The target is a four helix bundle protein.

Target sequence: MEKIMKIKSYKDLNIWKRSIVVVKDIYKITKNFPKEEIYGLTSQLRKSAVSIPSNIAEGFARFYNKEYRKFLFISLGSCAELSTQIIIALRLGYLESKEADRLLNKIDEISKMTMSLIKRLNILSND

Starting antibody Fv, with heavy (HC) and light (LC) chains each numbered sequentially: VH: EVQLVESGGGLIQPGGSLRLSCAASGLTISKDDMSWVRQAPGKGLEWVSVIEDDGSTHYADSVKGRFTISRDNSKNTLYLQMNSLRAEDTAVYYCARGYLIFWSWGQGTLVTVSS VL: DIQMTQSPSSLSASVGDRVTITCQASQDIEDYVNWYQQKPGKAPKLLIYDADNLKTGVPSRFSGSGSGTDFTFTISSLQPEDIATYYCQQGEILPATFGQGTRLEIK

Here is the predicted structure of the unmutated complex.
Amino acid sequence: MEKIMKIKSYKDLNIWKRSIVVVKDIYKITKNFPKEEIYGLTSQLRKSAVSIPSNIAEGFARFYNKEYRKFLFISLGSCAELSTQIIIALRLGYLESKEADRLLNKIDEISKMTMSLIKRLNILSND
Amino acid sequence: EVQLVESGGGLIQPGGSLRLSCAASGLTISKDDMSWVRQAPGKGLEWVSVIEDDGSTHYADSVKGRFTISRDNSKNTLYLQMNSLRAEDTAVYYCARGYLIFWSWGQGTLVTVSS
Amino acid sequence: DIQMTQSPSSLSASVGDRVTITCQASQDIEDYVNWYQQKPGKAPKLLIYDADNLKTGVPSRFSGSGSGTDFTFTISSLQPEDIATYYCQQGEILPATFGQGTRLEIK
Repeated sequence: MEKIMKIKSYKDLNIWKRSIVVVKDIYKITKNFPKEEIYGLTSQLRKSAVSIPSNIAEGFARFYNKEYRKFLFISLGSCAELSTQIIIALRLGYLESKEADRLLNKIDEISKMTMSLIKRLNILSND
Repeated sequence: EVQLVESGGGLIQPGGSLRLSCAASGLTISKDDMSWVRQAPGKGLEWVSVIEDDGSTHYADSVKGRFTISRDNSKNTLYLQMNSLRAEDTAVYYCARGYLIFWSWGQGTLVTVSS
Repeated sequence: DIQMTQSPSSLSASVGDRVTITCQASQDIEDYVNWYQQKPGKAPKLLIYDADNLKTGVPSRFSGSGSGTDFTFTISSLQPEDIATYYCQQGEILPATFGQGTRLEIK
């Protein structure tokens, strides 16, 4: 059985590429948040968004599929955290409904794709 | 050897209900993701539903709210409860092992929804 | 949802011929394409997963290749028992979606 990774870099993963776009979107929309949120919700949104591709990349760098799956689950947690924070921003009036829905849909797709990869790694475990 | 045996298909009127069963051997249903995939007569394959090893469930939009996937781990058996059946639900229903890769398939059971 | 488009919809070939079936995804799915064989009156059978991995026990005349959106399934030397309909299926994201199928006949 061939080793599971034909992809040579985390930069080639669709989940990484898409999560980088989400980071860009989050930085763009949070520019217009009230200045009192700089160390509050703005900081939290940006941190959660950056965590998604960061943990994908770290997991990819790990030798064992068990460790890779662990970091992918951490990325899923950050997706849930970011989604919650977007809903909060919407309820506070910092985002329009259409912008919030667009971001939530992107994050949901990343989450589903990440779970698909986790399922593959379960089958092809080299722990 | 993995074996999946579907049962419970038959002729039913629109609006009716039917429960499909899939008896498994050679695998432990609670430790795998299990799917239902259907094929209308003379047509292609359509994924219907999956139950994950942790019990989470997902459904195709065409069946959401009408079909319920479940399992009985003590009987090693997968179920599909089909309610509010429509003519377009007419198909052979296959039990399959997997989430997005369908490793093993049963022989299928025919469901016909007709007046 | 990701649509999978197979080509051709049917073909006839002679025993010993090289047979090629293609599949195109509506968006980039990396190498997450699976290929199934369905003989008349039978359930589908997985042949190839994740573009080019042969399932254990599948004859080596079957192969797959591709990445991104364009995928190819090949039978290097067609055998009489290969009469079937072949389906591609994307494994990137739920819902799982299948191509329309390619019916293969022997001349």

All structures, and the effects of each substitution on binding, are inferred from computed predictions rather than measured.

The first mutant combines HC D33E and LC D52T, and its predicted affinity for the target worsens. HC Asp33 in CDR-H1 lies against target Lys119 and forms a salt bridge with it. The longer glutamate keeps the bridge but not the packing, and HC Asp53 loses its own bridge to that lysine. In CDR-L2, threonine removes a like-charge approach to target Glu2 but also gives up a salt bridge with target Lys6. Losses at either site could explain the result.

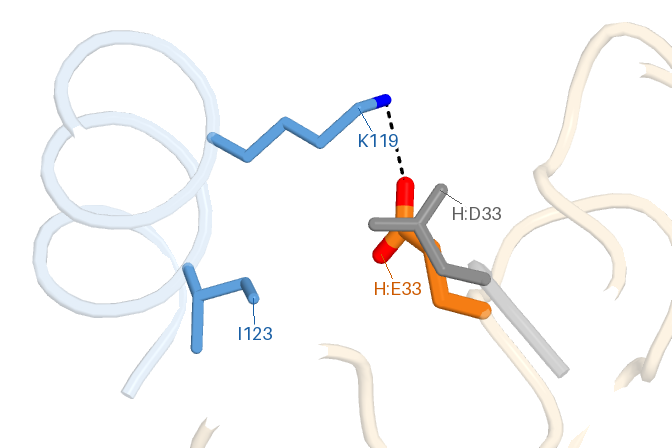
HC D33E is shown beside target Lys119 and Ile123, with the old side chain in gray, the new one in orange and target residues in blue. Each close-up shows one of several predicted models, with close polar atoms joined by dashes; only those that persist from model to model count as bonds in the text.

If LC E30D is made alone, the binder is predicted to bind worse. LC Glu30 in CDR-L1 rests on target Leu13 and Asn14 and hydrogen bonds to the Asn14 backbone. Aspartate carries the same charge on a shorter arm, but the mutant cannot be placed reliably on the target, so no contacts explain the decline.

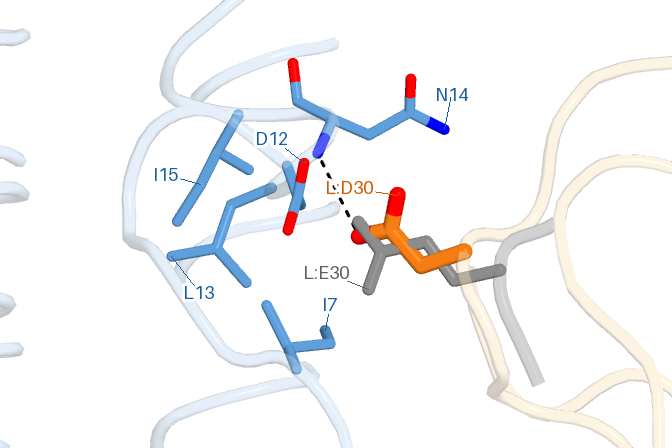
LC E30D is shown near target Leu13, Asn14 and Ile15.

For the HC Y99H and I101T mutant, the modelled strength of binding shrinks. In CDR-H3, HC Tyr99 lies against target Lys119, while HC Ile101 only grazes target Arg120. Both replacements are smaller and more polar, which may weaken packing, although the resulting complex is too uncertain to show this.

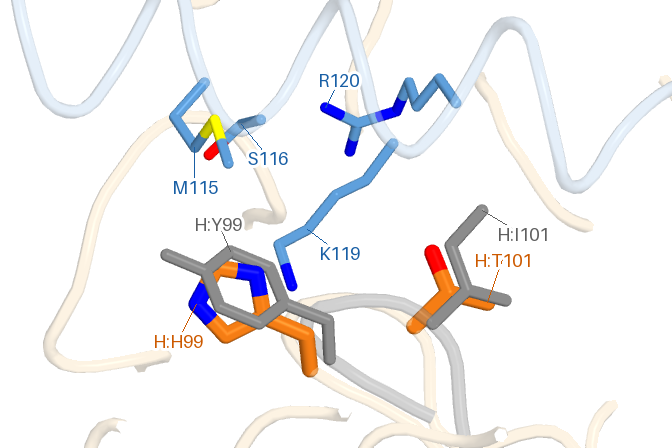
HC Y99H and I101T are shown with target Met115, Ser116, Lys119 and Arg120.

With HC D33N and LC Y32L, predicted affinity worsens sharply. Asparagine removes a charge that pairs with target Lys119, and leucine removes the CDR-L1 aromatic ring that lies against target Arg120. No dependable binding geometry emerges, plausibly because two neighboring basic residues each lose a partner.

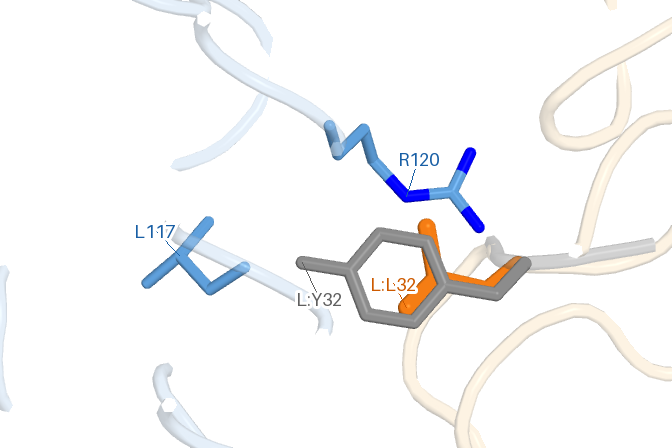
LC Y32L is shown beside target Leu117 and Arg120.

If HC D33R and W103V are made, the binder is expected to bind far worse. Arginine puts a positive charge where aspartate pairs with target Lys119, and valine shrinks the side chain that meets target Ile123. Charge repulsion is a reasonable suspect, but this mutant has no reliable structure and does not separate the two substitutions.

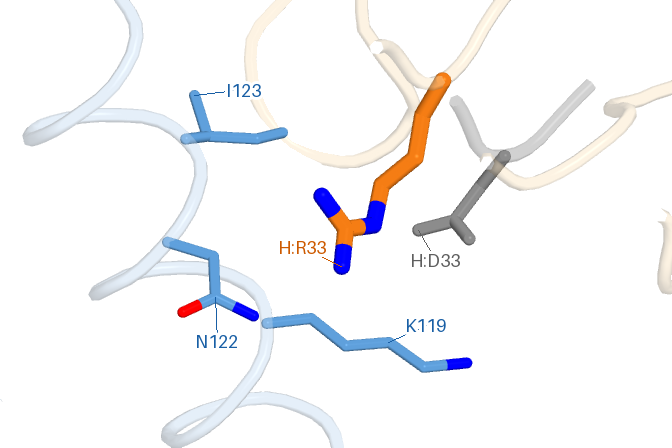
HC D33R is shown with target Lys119, Asn122 and Ile123.

For the LC E30D and E92Q mutant, the predicted strength of binding persists at about the same level. LC Asp30 keeps its contacts with target Asn14 but no longer reaches Leu13. In CDR-L3, LC Gln92 reproduces the glutamate's hydrogen bonds with target Asn14 and Ser116 and its packing against Met113, suggesting that these contacts need no charge. HC Asp33 also loses its packing against target Lys119. The starting design remains the running best.

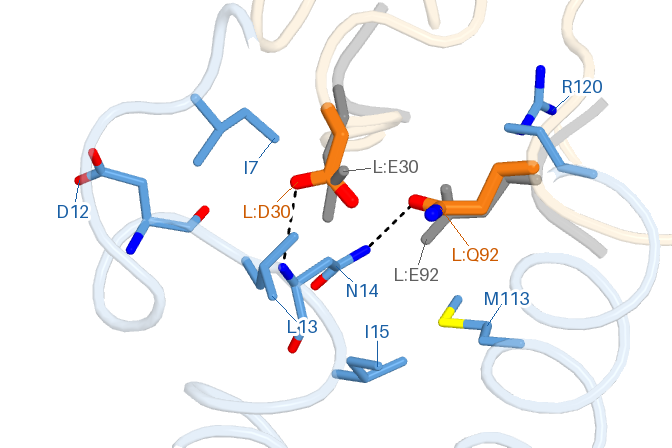
LC E30D and E92Q are shown with target Leu13, Asn14 and Met113.

The next mutant carries HC L100H and LC E30T, and computed affinity worsens greatly. HC Leu100 in CDR-H3, which just brushes target Ser116, becomes a more polar ring. The short, branched threonine may be unable to match the glutamate's contacts with target Leu13 and Asn14. Without a trustworthy pose, the loss cannot be assigned to either change.

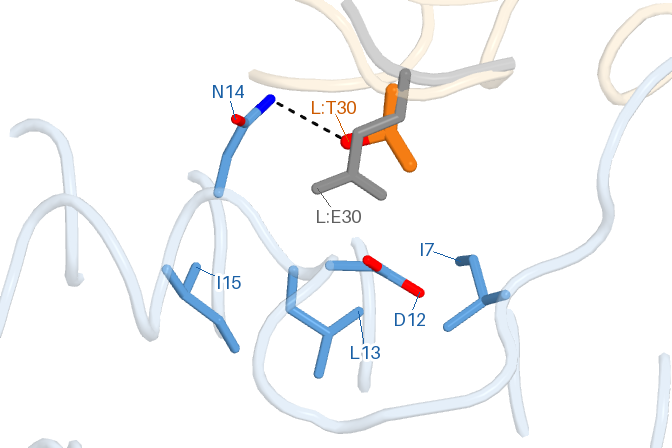
LC E30T is shown near target Leu13, Asn14 and Ile15.

If HC E52D and I101L are made, the binder is predicted to bind better. HC Asp52 in CDR-H2 retains the glutamate's packing and salt bridge with target Lys119. Whereas HC Ile101 only grazes target Arg120, leucine settles against Ile123 and Leu124 on the same helix, and HC Trp103 and LC Tyr49 also gain contact with target Leu124. Fuller coverage of this hydrophobic patch is a likely explanation, though neither substitution is isolated. Both are carried forward in the new running best.

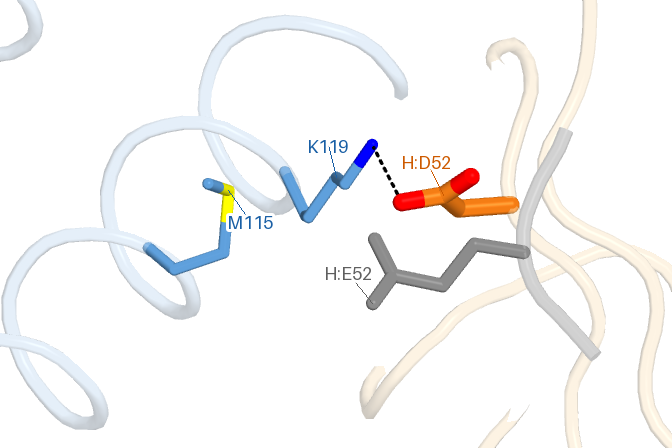
HC E52D is shown beside target Met115 and Lys119.

For LC E30D on this new background, the expected strength of binding is essentially unchanged. Aspartate keeps the hydrogen bond to the target Asn14 backbone, adds another to that residue and exchanges target Leu13 for Ile7. Meanwhile, target Lys6 loses a salt bridge from LC Asp31 and a backbone hydrogen bond with LC Asp50. The substitution is not kept, and its earlier penalty appears to depend on the surrounding sequence.

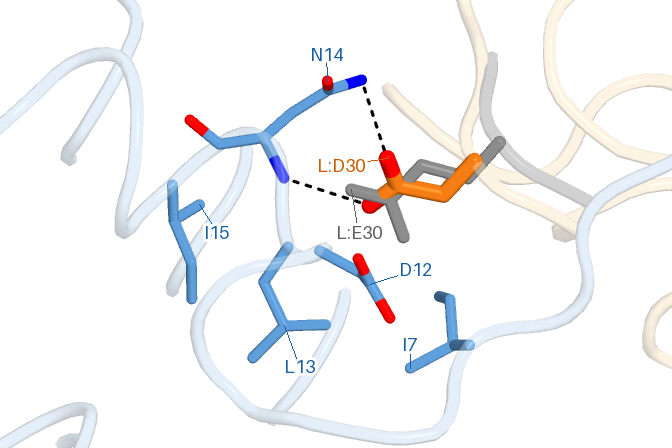
LC E30D is shown with target Ile7, Leu13 and Asn14.

With HC L100V and LC K55F, predicted affinity improves. In the running best, HC Leu100 contacts target Ser116; the shorter, branched valine meets both Ser116 and Arg120, and neighboring HC Tyr99 gains target Met115. LC position 55 in CDR-L2 makes no stable target contact with either side chain. The gain comes despite lost contact between HC Trp103 and target Leu124 and lost backbone hydrogen bonds with target Lys6 and Arg120. A closer CDR-H3 fit may be responsible, but an indirect effect of the phenylalanine is not excluded. Both substitutions join the running best.

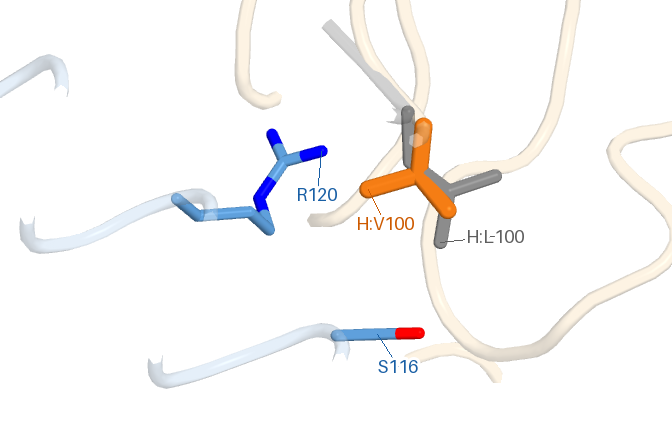
HC L100V is shown beside target Ser116 and Arg120.

If LC D31N is made, the binder is expected to bind about equally well. By this stage LC Asp31 in CDR-L1 has only marginal contact with target Lys6, so its charge probably contributes little. Asparagine makes no lasting contact, while LC Ile93 gains packing against target Glu109. The running best is unchanged.

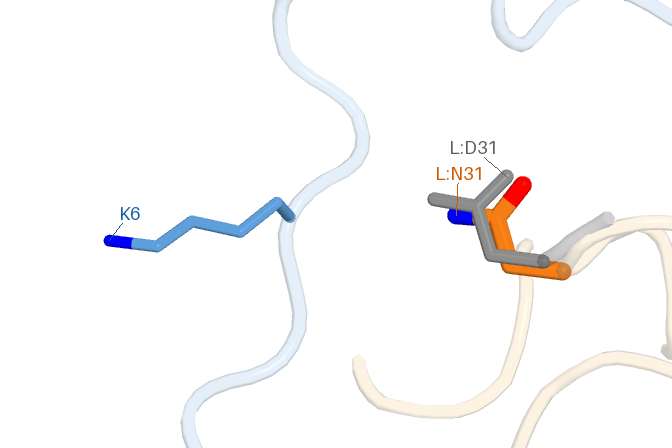
LC D31N is shown near target Lys6.

For the HC V100L and L101I mutant, the modelled strength of binding shrinks markedly. These substitutions restore the starting CDR-H3, reducing their packing against target Ser116, Arg120 and Ile123 to glancing contacts with the first two. HC Tyr99 also loses target Met115 and Ser116, and LC Tyr49 loses target Leu124, although LC Gly91 regains its backbone hydrogen bond with target Arg120. Because HC Asp52 and LC Phe55 are still present, the result supports a substantial role for HC Val100 and Leu101 as a pair.

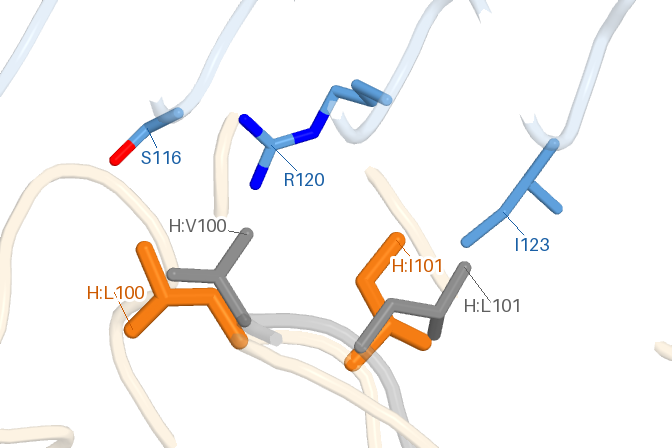
HC V100L and L101I are shown with target Ser116, Arg120 and Ile123.

With LC Y49L and D52E, predicted affinity is roughly maintained. The framework residue LC Tyr49 contacts target Leu124, whereas leucine meets target Met1 instead. LC Glu52 preserves the salt bridge with target Lys6, suggesting that either acid can serve there. HC Tyr99 loses contact with target Ser116, and neither substitution is kept.

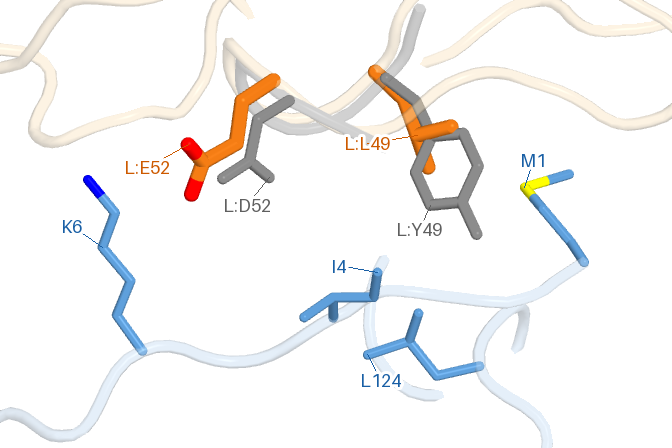
LC Y49L and D52E are shown with target Met1, Lys6 and Leu124.

If HC Y99P and W103V are made, the binder is predicted to bind far worse. HC Tyr99 spans target Met115, Ser116 and Lys119, but proline reaches only Lys119 and may also distort the loop. HC Asp53 loses its salt bridge with that lysine. HC Val103 still contacts target Ile123, and HC Leu101 gains target Leu124, so the visible losses cluster around the proline.

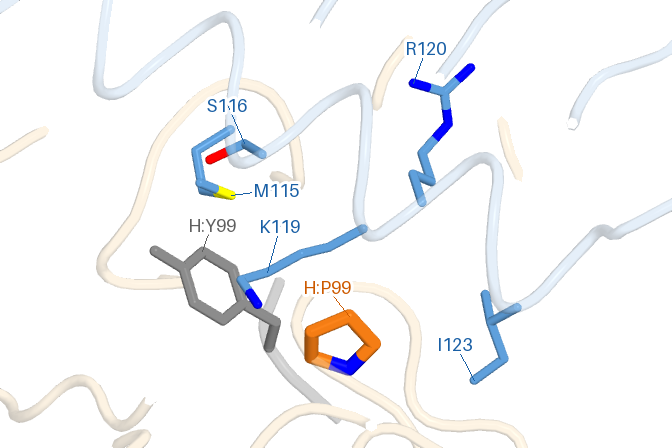
HC Y99P is shown beside target Met115, Ser116 and Lys119.

For the HC Y99I and LC Y49I mutant, the computed strength of binding shrinks. HC Ile99 retains target Lys119 but loses Met115 and Ser116, and LC Ile49 meets target Met1 in place of Leu124. New contacts elsewhere with target Glu109, Lys119 and Arg120 do not compensate. Since a similar shift at LC position 49 is tolerated in the leucine mutant, the missing HC tyrosine is the likelier cause.

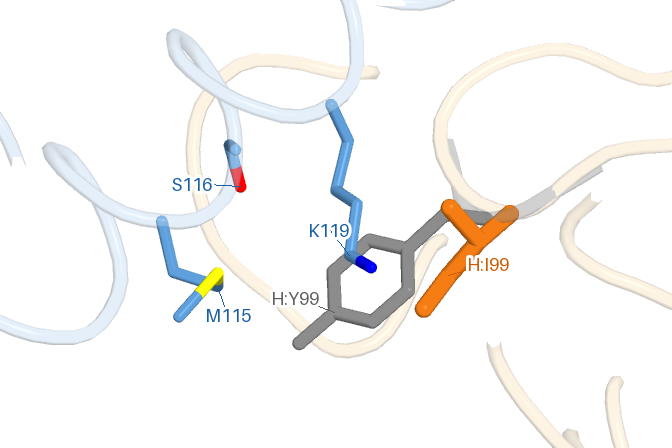
HC Y99I is shown with target Met115, Ser116 and Lys119.

The next mutant pairs HC D33T with Y99P, and predicted affinity worsens severely. Threonine cannot form the aspartate's salt bridge with target Lys119, and proline lacks the ring that covers target Met115, Ser116 and Lys119. The complex cannot be modelled with confidence, perhaps because both changes undermine the same site.

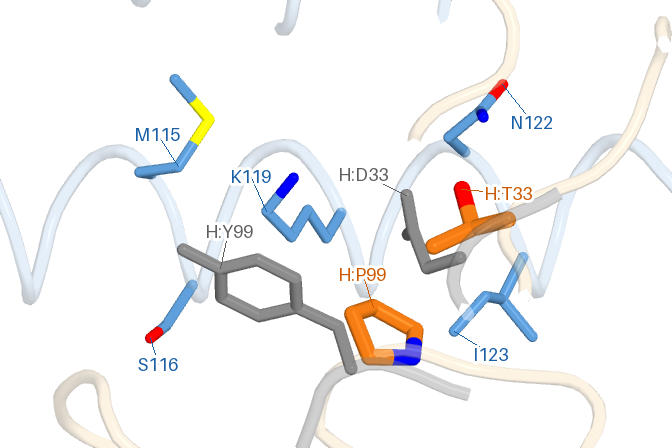
HC D33T and Y99P are shown near target Met115, Ser116 and Lys119.

If HC W103V is made alone, the binder is predicted to bind better. Valine preserves this CDR-H3 position's contact with target Ile123, and HC Leu101 regains target Leu124, possibly because removing the bulky ring lets the loop settle. The two earlier mutants containing this valine therefore probably suffer from their other substitutions. That inference is firmer for HC Y99P, tested on the same background, than for HC D33R. The valine is kept.

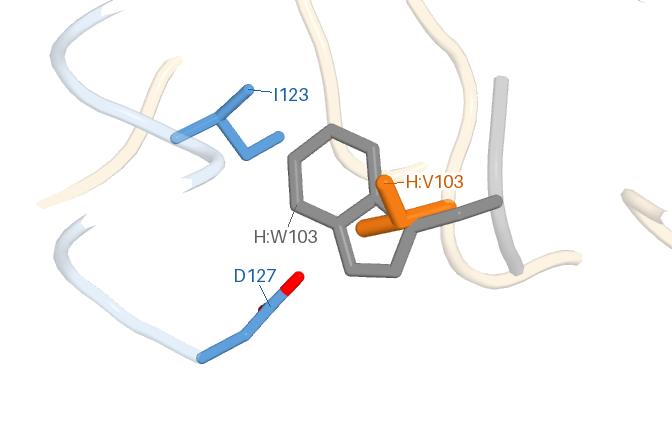
HC W103V is shown beside target Ile123 and Asp127.

This last mutant is the best design overall, carrying HC E52D, L100V, I101L and W103V together with LC K55F. Its interface is modelled with confidence, and its predicted binding is far better than that of the starting design.

Final sequence: VH: EVQLVESGGGLIQPGGSLRLSCAASGLTISKDDMSWVRQAPGKGLEWVSVIDDDGSTHYADSVKGRFTISRDNSKNTLYLQMNSLRAEDTAVYYCARGYVLFVSWGQGTLVTVSS VL: DIQMTQSPSSLSASVGDRVTITCQASQDIEDYVNWYQQKPGKAPKLLIYDADNLFTGVPSRFSGSGSGTDFTFTISSLQPEDIATYYCQQGEILPATFGQGTRLEIK

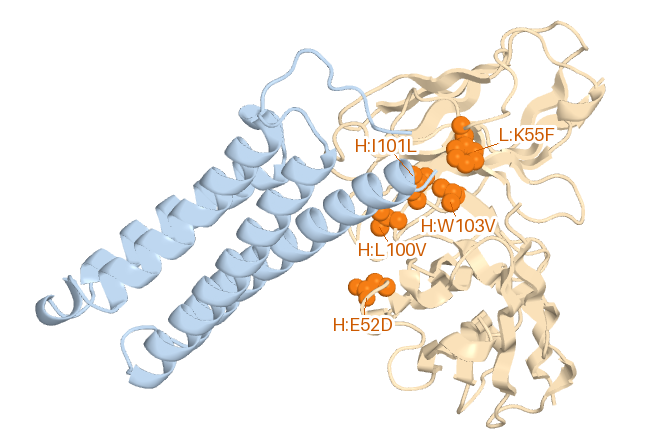
The whole final complex is shown with the target in pale blue, the binder in pale orange and the side chains that differ from the start as orange spheres.

The predictions favor a binder that surrounds target Lys119 with acidic side chains and fits CDR-H3 closely along the same helix. Aspartates at HC positions 33, 52 and 53 supply the salt bridges, while the broad ring of HC Tyr99 covers target Met115, Ser116 and Lys119. The rest of the loop does best with aliphatic side chains of particular shapes: HC Val100 against target Ser116 and Arg120, HC Leu101 against target Ile123 and Leu124, and a compact HC Val103 against target Ile123. Of the retained substitutions, only HC W103V is tested on its own.

The light chain completes the modelled interface. LC Tyr32 lies against target Arg120, LC Tyr49 against target Leu124, and LC Ile93 against target Lys112 and Met113. An acid at LC position 52 pairs with target Lys6, and hydrogen-bonding side chains at LC positions 30 and 92 engage target Asn14. Some substitutions at LC positions 31, 49, 52 and 92 are tolerated, though without predicted gain.

The predictions disfavor replacing HC Asp33, HC Tyr99 or LC Tyr32, and putting polar side chains at HC positions 100 and 101, although all of that evidence comes from double mutants. They also disfavor restoring leucine and isoleucine together at HC positions 100 and 101, which suggests that side-chain shape matters on this helix even when hydrophobic character is preserved.